A binder for this site, on a bacterial protein containing an RNA polymerase sigma factor 70 region 4 type 2 domain, has to cover a long helical surface of mixed character. Greasy patches, where side chains can shed water, lie beside charged groups that need either water or a polar partner.

The target sequence: MSEENVMDLVQLWRDGETERFDEIVVKYQKLLCSIAYLLLRRDYQQSCQIACEAFAYAYHNPYKFHDEYSLKIFLCQTLITMVKEKLKQNDANKDELLQELLEGYKPDKVSMQRAAGDILAEKERLQEYILDNLETLLFEQMVMIILRDVFMFPFEEISEIMKLPLKTIPSRLHRARIGLRDKIKDVIYSGM

The starting design, a minibinder of 63 residues: MSKESKFQKIIDDLLSSKKFFKKLYKKLGRLYNRIMRLIENGSDSFEEDLEQSEKDDEEAEDE

In silico complex, binder last:
């Protein structure tokens, strides 16, 4: 029986218990920080900043949700929007750096090839490799794989978070998975 | 202390935790397993992928 009174923190906060939002942050921080970390290419500093900004936004927009379910959806929507904007800014800054490098510096194409795979345990190396390839997908594909295949969000929640028709989620996810598989399969099976 | 500063402190405490990252990388095992199944099966079939997603939903009910 799931009726053991799970207090709805959103309702309690709305009723004037002002410290209840701190409990919301404690409850959802692992989820938001995990999503942000993977989407921001394992940049923990930006992940901390973006997760904090997402919670602050929800705190200042209480009319956007009415229970913990809608809060979870709203937090994820907010986080993903903020991450998308941050990645665009990061990519623009990278383009400026590349232009500066081209003006007085030749590209260093070999800086990432060392480590020969001996620094990490085999499983951790494969997980990092999969994440590296995940980061080369379209943003929406990366988000969908992370939500579904890392965090097991139901298709209904993914539809609400990503604002995509529910009926399109399975096929979009399949295409994203096949794209990721194709990027990594030759390396995993070849030369190993 | 402002609410934003308080939220930042809670989050900073989490992200300084090695336990947090260890659990996150454990969840990445699900993605790893999904991709390895797609590689091993050699299947591009949407129907097979959907069936696996339904099985994954059954396993994840207590999450």
């Amino acid at each position: 029986m799931s009726e053991e009174n799970v207090m709805d923190l959103v309702q309690l906060w709305r009723d004037g218990e002002t410290e209840r939002f701190d409990e919301i942050v404690v409850k959802y921080q692992k989820l938001l920080c995990s999503i942000a970390y993977l989407l921001l290419r394992r940049d923990y500093q930006q992940s901390c900043q973006i997760a904090c900004e997402a919670f602050a936004y929800a705190y200042h927009n209480p009319y956007k949700f009415h229970d913990e379910y809608s809060l979870k959806i709203f937090l994820c929507q907010t986080l993903i929007t903020m991450v998308k904007e941050k990645l665009k800014q990061n990519d623009a800054n990278k383009d400026e750096l590349l232009q500066e490098l081209l003006e007085g510096y030749k590209p260093d194409k070999v800086s990432m090839q060392r480590a020969a795979g001996d620094i990490l345990a085999e499983k951790e190396r494969l997980q990092e490799y999969i994440l590296d390839n995940l980061e080369t997908l379209l943003f929406e594909q990366m988000v969908m794989i992370i939500l579904r295949d890392v965090f097991m969000f139901p298709f209904e929640e993914i539809s609400e978070i990503m604002k995509l028709p529910l009926k399109t989620i399975p096929s979009r996810l399949h295409r994203a998975r096949i794209g990721l598989r194709d990027k990594i399969k030759d390396v995993i099976y070849s030369g190993m | 202390m402002s609410k934003e500063s308080k939220f930042q402190k809670i989050i900073d405490d989490l992200l300084s935790s090695k336990k947090f990252f260890k659990k996150l990388y454990k969840k990445l095992g699900r993605l790893y397993n999904r991709i390895m199944r797609l590689i091993e099966n050699g299947s591009d079939s949407f129907e097979e992928d959907l069936e696996q997603s339904e099985k994954d939903d059954e396993e994840a009910e207590d999450e």

All structures and outcomes here come from computer prediction, and none has been checked by experiment.

The binder has three helices. The first lies against the target's Phe21, Val25 and Phe55, the second runs from target Tyr37 past Val150 to Ile184, and the third meets target Arg148, His174 and Arg177. Each step changes binder residues in the baseline, the best design so far.

The first step puts isoleucine in place of Lys6, which forms a salt bridge from the first helix to target Asp22, and proline in place of Gly42, a loop residue with no steady contact. Predicted affinity holds level, and the baseline stays. Ile6 only grazes Asp22, and Pro42 brushes target Arg181. The salt bridge seems dispensable, perhaps because water competes for both charges.

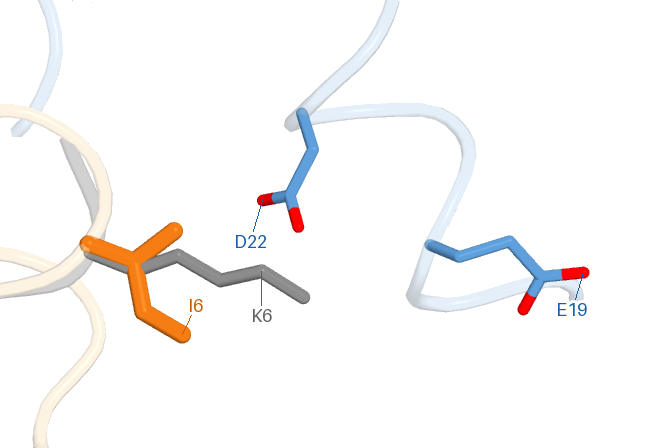
Isoleucine in place of binder Lys6 near target Glu19 and Asp22, with the old side chain gray, the new one orange and target residues blue. Dashes in these pictures mark polar contacts in a single prediction; the description keeps to bonds found in a majority of the models.

Step two tries serine in place of Ile11, which nestles among target Cys33, Cys48, Ala51, Cys52 and Phe55. It also brings methionine for Phe21 (on target Tyr37 and Tyr44), alanine for Ser45 (grazing target His174) and glutamate for Asp57 (paired with target Arg148). The modelled interaction gets much weaker. Ser11 hardly reaches the pocket walls, Met21 loses Tyr44, and Glu57 loses the salt bridge. Leaving a greasy pocket unfilled is a plausible cause, though not an isolated one.

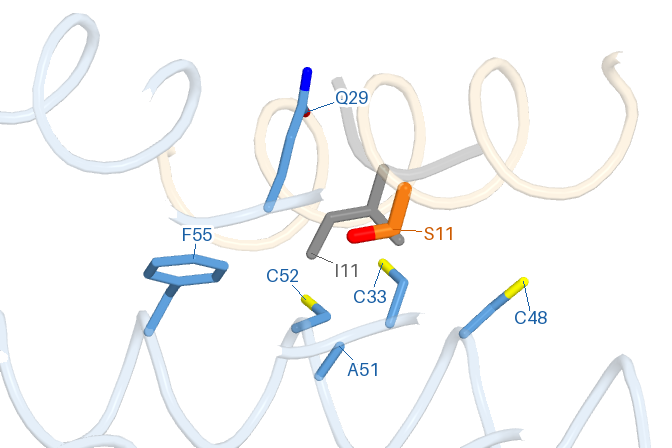
Serine in place of binder Ile11, beside target Cys33, Cys48, Cys52 and Phe55.

Next come threonine in place of Lys6, methionine for Phe20, alanine for Leu38 and aspartate for Glu40. In the second helix, Phe20 rests on target Lys30, Cys33 and Ser34, Leu38 lies along target Arg177 and Arg181, and Glu40 has no partner. Predicted affinity falls. Met20 gives up Ser34 and Ala38 keeps only a faint touch on Arg181. Since Lys6 has already proved replaceable, this lost packing is the likelier explanation.

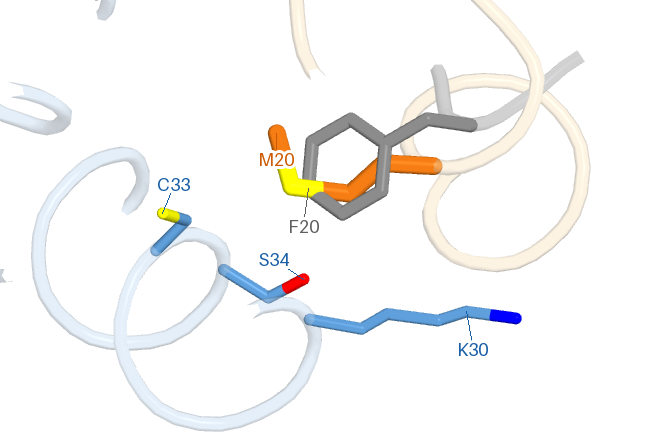
Methionine in place of binder Phe20, with target Lys30, Cys33 and Ser34.

Step four places tyrosine at Leu24 and glutamate at Leu28. These second-helix leucines share target Leu38, with Leu24 also reaching target Ser34, Tyr37 and Phe151, and Leu28 target Gln127, Leu131 and Val150. Predicted affinity drops sharply. The variant cannot be placed reliably, so its contacts are unknown. A bulky ring may crowd this groove, and a carboxylate would be costly to bury there.

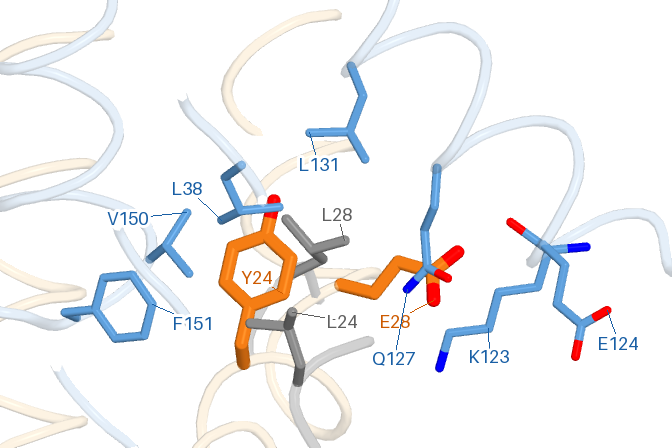
Tyrosine and glutamate in place of binder Leu24 and Leu28, overlaid on the baseline's pose near target Leu38, Leu131, Val150 and Phe151.

Step five introduces asparagine in place of Gly29, which just reaches target Gln127, and aspartate in place of Ser53, which hydrogen-bonds from the third helix to target Arg148 and Arg177. The modelled interaction gets stronger, and both changes enter the baseline. Asn29 hydrogen-bonds to Gln127, while Asp53 forms salt bridges with both arginines and lies against target Phe155. The paired positive charges probably outweigh repulsion from nearby target Asp149, though either change could supply the gain.

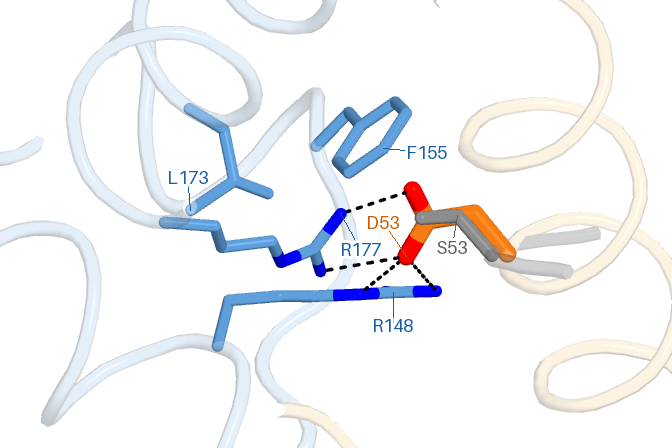
Aspartate in place of binder Ser53, among target Arg148, Phe155, Leu173 and Arg177.

Step six reworks the second helix, with alanine in place of Leu28, tyrosines for Arg30 and Arg34, and leucine for Ile35. Leu28 occupies its groove, Arg30 touches target Met152, Arg34 lies on target Arg177, and Ile35 meets target Arg177, Leu180, Arg181 and Ile184. The result is a far weaker modelled interaction. Ala28 makes only glancing contacts, Tyr30 shifts to target Val150, and Leu35 loses both arginines, although Tyr34 hydrogen-bonds to target Asp149. The helix may seat less well overall.

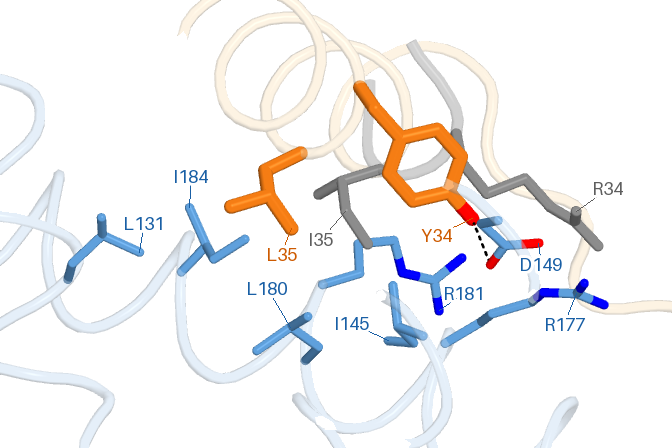
Leucine in place of binder Ile35 and tyrosine in place of Arg34, near target Ile145, Asp149, Leu180 and Ile184.

Histidine in place of Ile11, in the cysteine-lined pocket, comes next, with tryptophan for Tyr32 (on target Leu126 and Ile130) and asparagines for Lys3 (on target Asp22 and Tyr59) and Ser45 (near target His174). Predicted affinity declines. His11 still fills the pocket, Trp32 keeps the same partners, and Asn3 trades its salt bridge for a hydrogen bond to Tyr59. As with serine, the pocket may dislike a polar occupant, even one that reaches its walls.

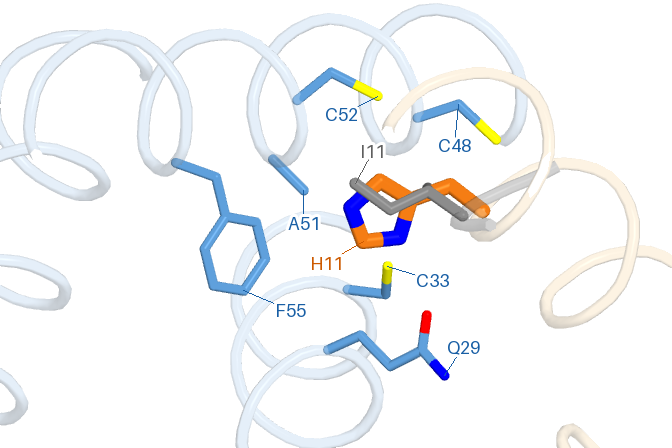
Histidine in place of binder Ile11, amid target Gln29, Cys33, Cys48, Cys52 and Phe55.

Step eight uses arginine in place of Tyr25, which contacts target Gln127 and Glu128 from the second helix, and leucine in place of Phe46, which covers target Pro170, Ser171 and His174. The modelled interaction is about as strong as before, so neither is kept. Arg25 forms salt bridges with target Glu124 and Glu128, and Leu46 covers the same patch as the ring. The new charge pairs may merely repay the tyrosine's lost contacts.

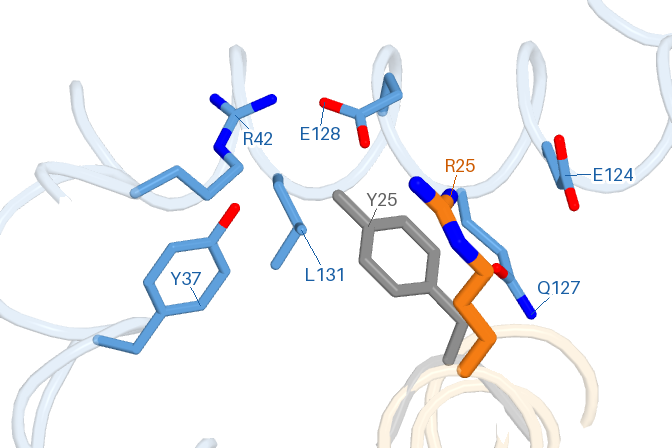
Arginine in place of binder Tyr25, facing target Glu124, Gln127 and Glu128.

Step nine pairs isoleucine in place of Lys6, now bridging target Glu19 and Asp22, with tyrosine in place of Phe7, which sits among target Phe21, Val25, Phe55, Ala56 and Tyr59. Predicted affinity hardly moves, leaving the baseline as it is. Ile6 makes no lasting contact. Tyr7 keeps Phe21 and Val25 and hydrogen-bonds to Asp22, which may offset the packing it gives up.

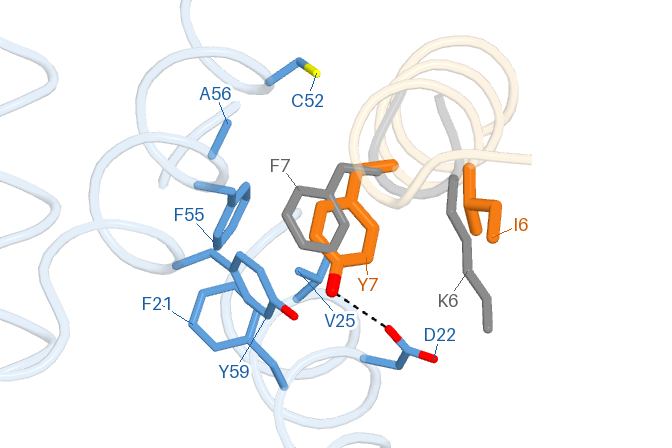
Tyrosine in place of binder Phe7 and isoleucine in place of Lys6, near target Phe21, Asp22, Val25 and Phe55.

In step ten, methionine goes in place of Phe7 in that aromatic pocket, asparagine replaces Ile10 (on target Val25 and Val26), leucine replaces Phe20 (on target Lys30, Cys33 and Ser34), and glutamate replaces Leu28 in the groove. The modelled interaction weakens greatly. Met7 loses target Tyr59, Asn10 leaves the valines, and Leu20 keeps only Lys30. Glu28 presses a charge against target Leu38 and Leu131, probably compounding the lost packing.

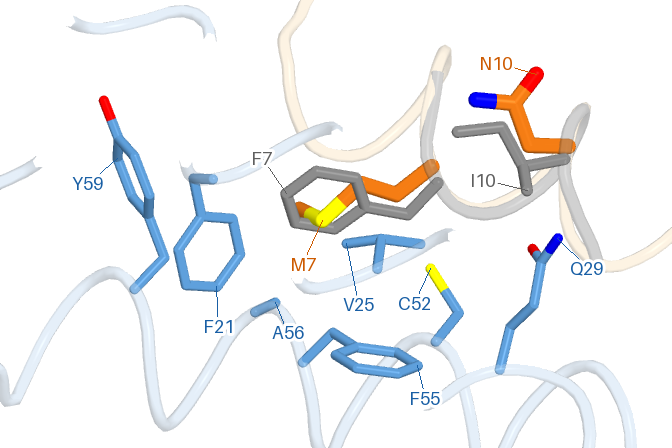
Methionine in place of binder Phe7 and asparagine in place of Ile10, near target Phe21, Val25, Gln29 and Phe55.

Step eleven has tyrosine in place of Leu15 (a loop residue on target Cys33, Tyr44 and Cys48), isoleucine for Leu24 in the groove, phenylalanine for Asn29 (bonded to target Gln127) and glycine for Asp49 (bonded to target His174 and Arg177). A large fall in predicted affinity follows. Tyr15 leaves the cysteines, Ile24 misses target Phe151, Phe29 turns to target Leu126, and Gly49 touches nothing steadily. Glycine may also loosen the third helix, but the blame cannot be divided.

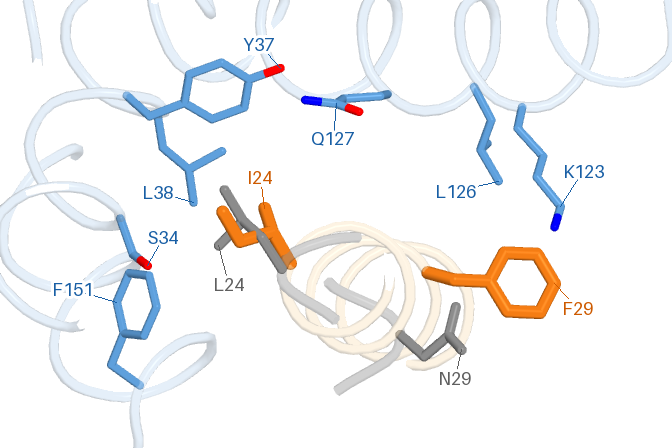
Isoleucine in place of binder Leu24 and phenylalanine in place of Asn29, near target Tyr37, Leu126, Gln127 and Phe151.

Step twelve tests leucine in place of Arg34 and phenylalanine in place of Leu38, both lying against target Arg177, with Leu38 also on target Arg181. The modelled interaction gets weaker. Phe38 adds target Ile178, but Leu34 only skims target Asp149, and binder Leu31 loses its backbone hydrogen bond to that residue. Despite its like-charged neighbor, Arg34 may help seat the helix.

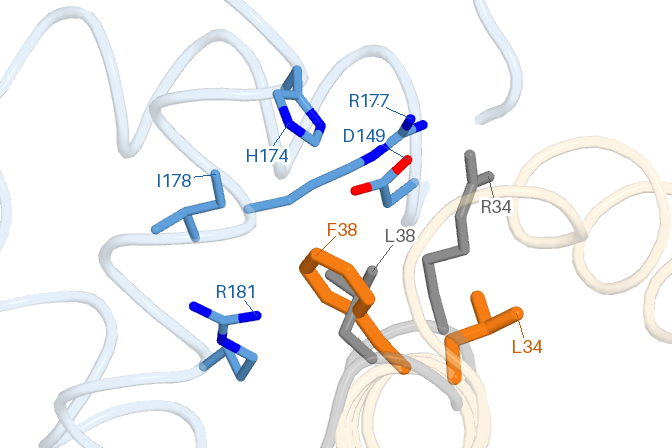
Phenylalanine in place of binder Leu38 and leucine in place of Arg34, beside target Asp149, Arg177, Ile178 and Arg181.

Then come isoleucine in place of Lys3 (on target Asp22 and Tyr59), serine for Glu4 (on target Ala56 and His60), tyrosine for Asn29 (bonded to target Gln127) and tryptophan for Leu50 (on target Pro170). Predicted affinity goes down. Ile3, Ser4 and Tyr29 all forfeit polar bonds, while Trp50 moves to target Arg148 and Met152. Binder Leu28 and Leu31 lose contacts too, suggesting that the larger rings disturb the central fit.

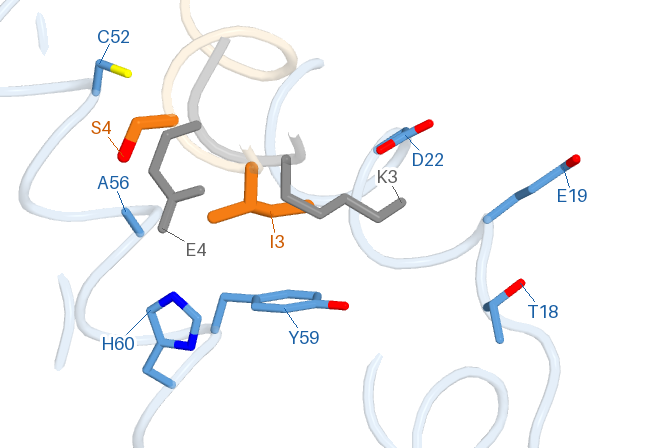
Isoleucine in place of binder Lys3 and serine in place of Glu4, near target Asp22, Ala56, Tyr59 and His60.

Step fourteen works around target Arg177, with threonine in place of Arg34, phenylalanine for Ile35 and glutamine for Asp49, all of which touch it, plus tyrosine for Ile39 (on target Arg181 and Lys185). A weaker modelled interaction results. Thr34 meets target Asp149, Phe35 loses target Ile184, and Tyr39 shifts toward target Ile188. Gln49 keeps hydrogen bonds but cannot form a salt bridge, so both charge and shape may contribute.

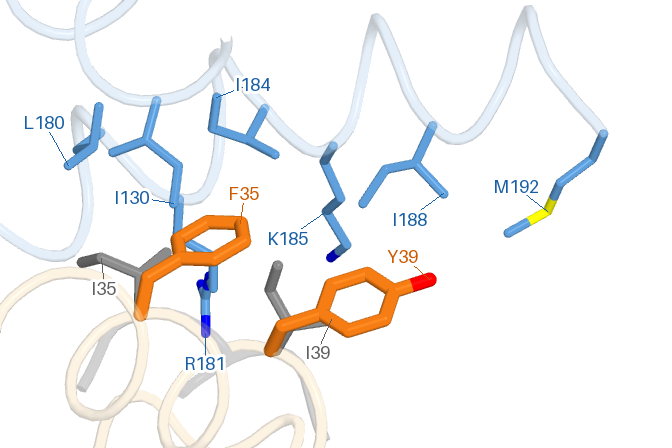
Phenylalanine in place of binder Ile35 and tyrosine in place of Ile39, near target Leu180, Arg181, Ile184 and Ile188.

Step fifteen returns to arginine in place of Tyr25 (on target Gln127 and Glu128), now with alanine for Asp57 (paired with target Arg148), aspartate for Ser16 and asparagine for Asp62, the latter two without target partners. Predicted affinity rises, and all four changes join the baseline. Arg25 bonds to Gln127 and bridges to Glu128, Ala57 loses its salt bridge, and Asp16 and Asn62 stay free. Arg25 brought no gain earlier, and the contacts do not explain the difference.

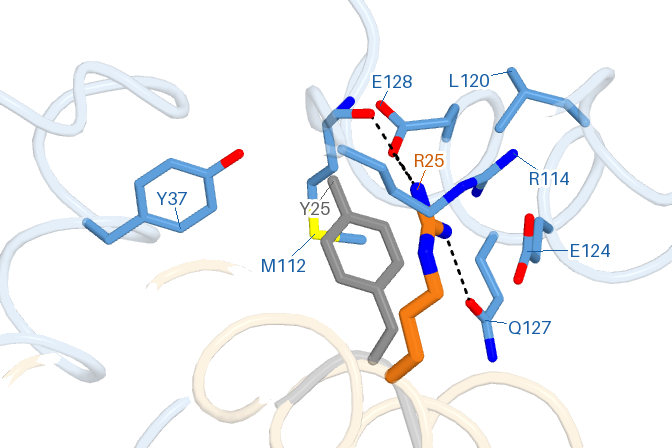
Arginine in place of binder Tyr25, with target Tyr37, Glu124, Gln127 and Glu128.

Step sixteen sets leucine in place of Phe7 in the aromatic pocket, lysine for Leu14 (on target Val26 and Gln29), threonine for Arg25 (bridging target Glu128) and alanine for Asp53 (bridging target Arg148 and Arg177). The modelled interaction loses strength. Leu7 no longer reaches target Val25 or Tyr59, Lys14 scarcely touches its neighbors, and the salt bridges at 25 and 53 disappear. Any of these losses could be responsible.

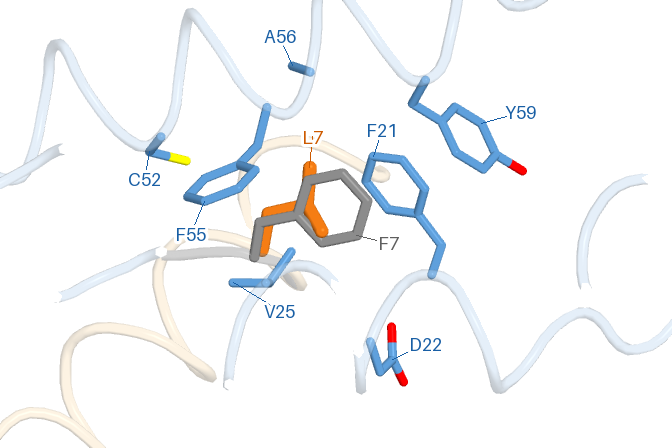
Leucine in place of binder Phe7, among target Phe21, Val25, Phe55, Ala56 and Tyr59.

Step seventeen combines valine in place of Glu4 (on target Ala56), alanine for Leu28 in the groove, lysine for Tyr32 (on target Lys123, Leu126 and Ile130) and lysine for the unpartnered Asn33. Predicted affinity is essentially unchanged, and the baseline stands. Val4 meets target Glu53, Ala28 still touches target Gln127 and Leu131, and Lys32 lies along Leu126 and Ile130. Position 28 can evidently shrink here, which suggests that alanine alone does not explain step six.

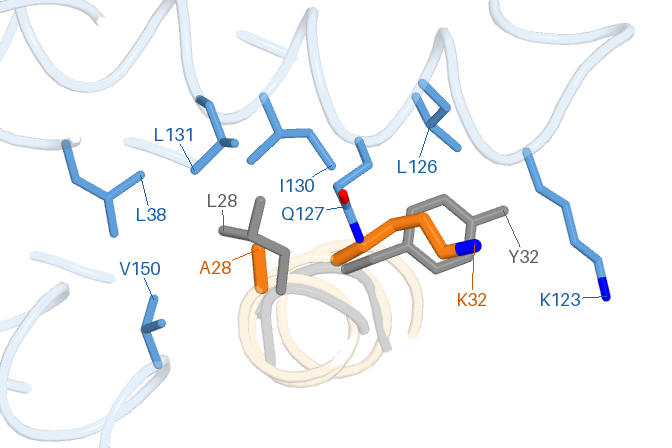
Alanine in place of binder Leu28 and lysine in place of Tyr32, near target Leu126, Gln127, Ile130 and Leu131.

The best design comes from step fifteen and carries Asp16, Arg25, Asn29, Asp53, Ala57 and Asn62. Its predicted interface is confident, and its modelled interaction is much stronger than the starting design's.

Its sequence: MSKESKFQKIIDDLLDSKKFFKKLRKKLNRLYNRIMRLIENGSDSFEEDLEQDEKDAEEAENE

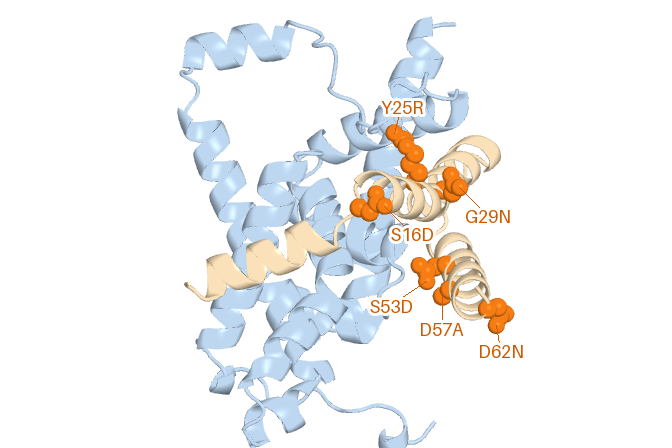
The final complex, with the target pale blue, the binder pale orange and side chains that differ from the start shown as orange spheres.

Because the changes came in groups, lessons about single positions remain inferences. The predictions favor a nonpolar core along the binder: an aromatic ring at 7 by target Phe21 and Val25, isoleucine at 11 against target Cys52 and Phe55, phenylalanine at 20, leucine at 24 by target Tyr37 and Leu38, and Ile35 and Leu38 by target Leu180 and Arg181. Position 28 accepts leucine or alanine.

Around that core, they favor aspartates at binder positions 49 and 53 for the target's Arg148, His174 and Arg177, asparagine at 29 for target Gln127, arginine at 34 near target Asp149, and arginine or tyrosine at 25. Binder positions 6, 32 and 46 appear more forgiving. The predictions argue against polar side chains at 11, a negative charge at 28, bulky rings at 29, and giving up the acids that face the target's arginines from 49 and 53.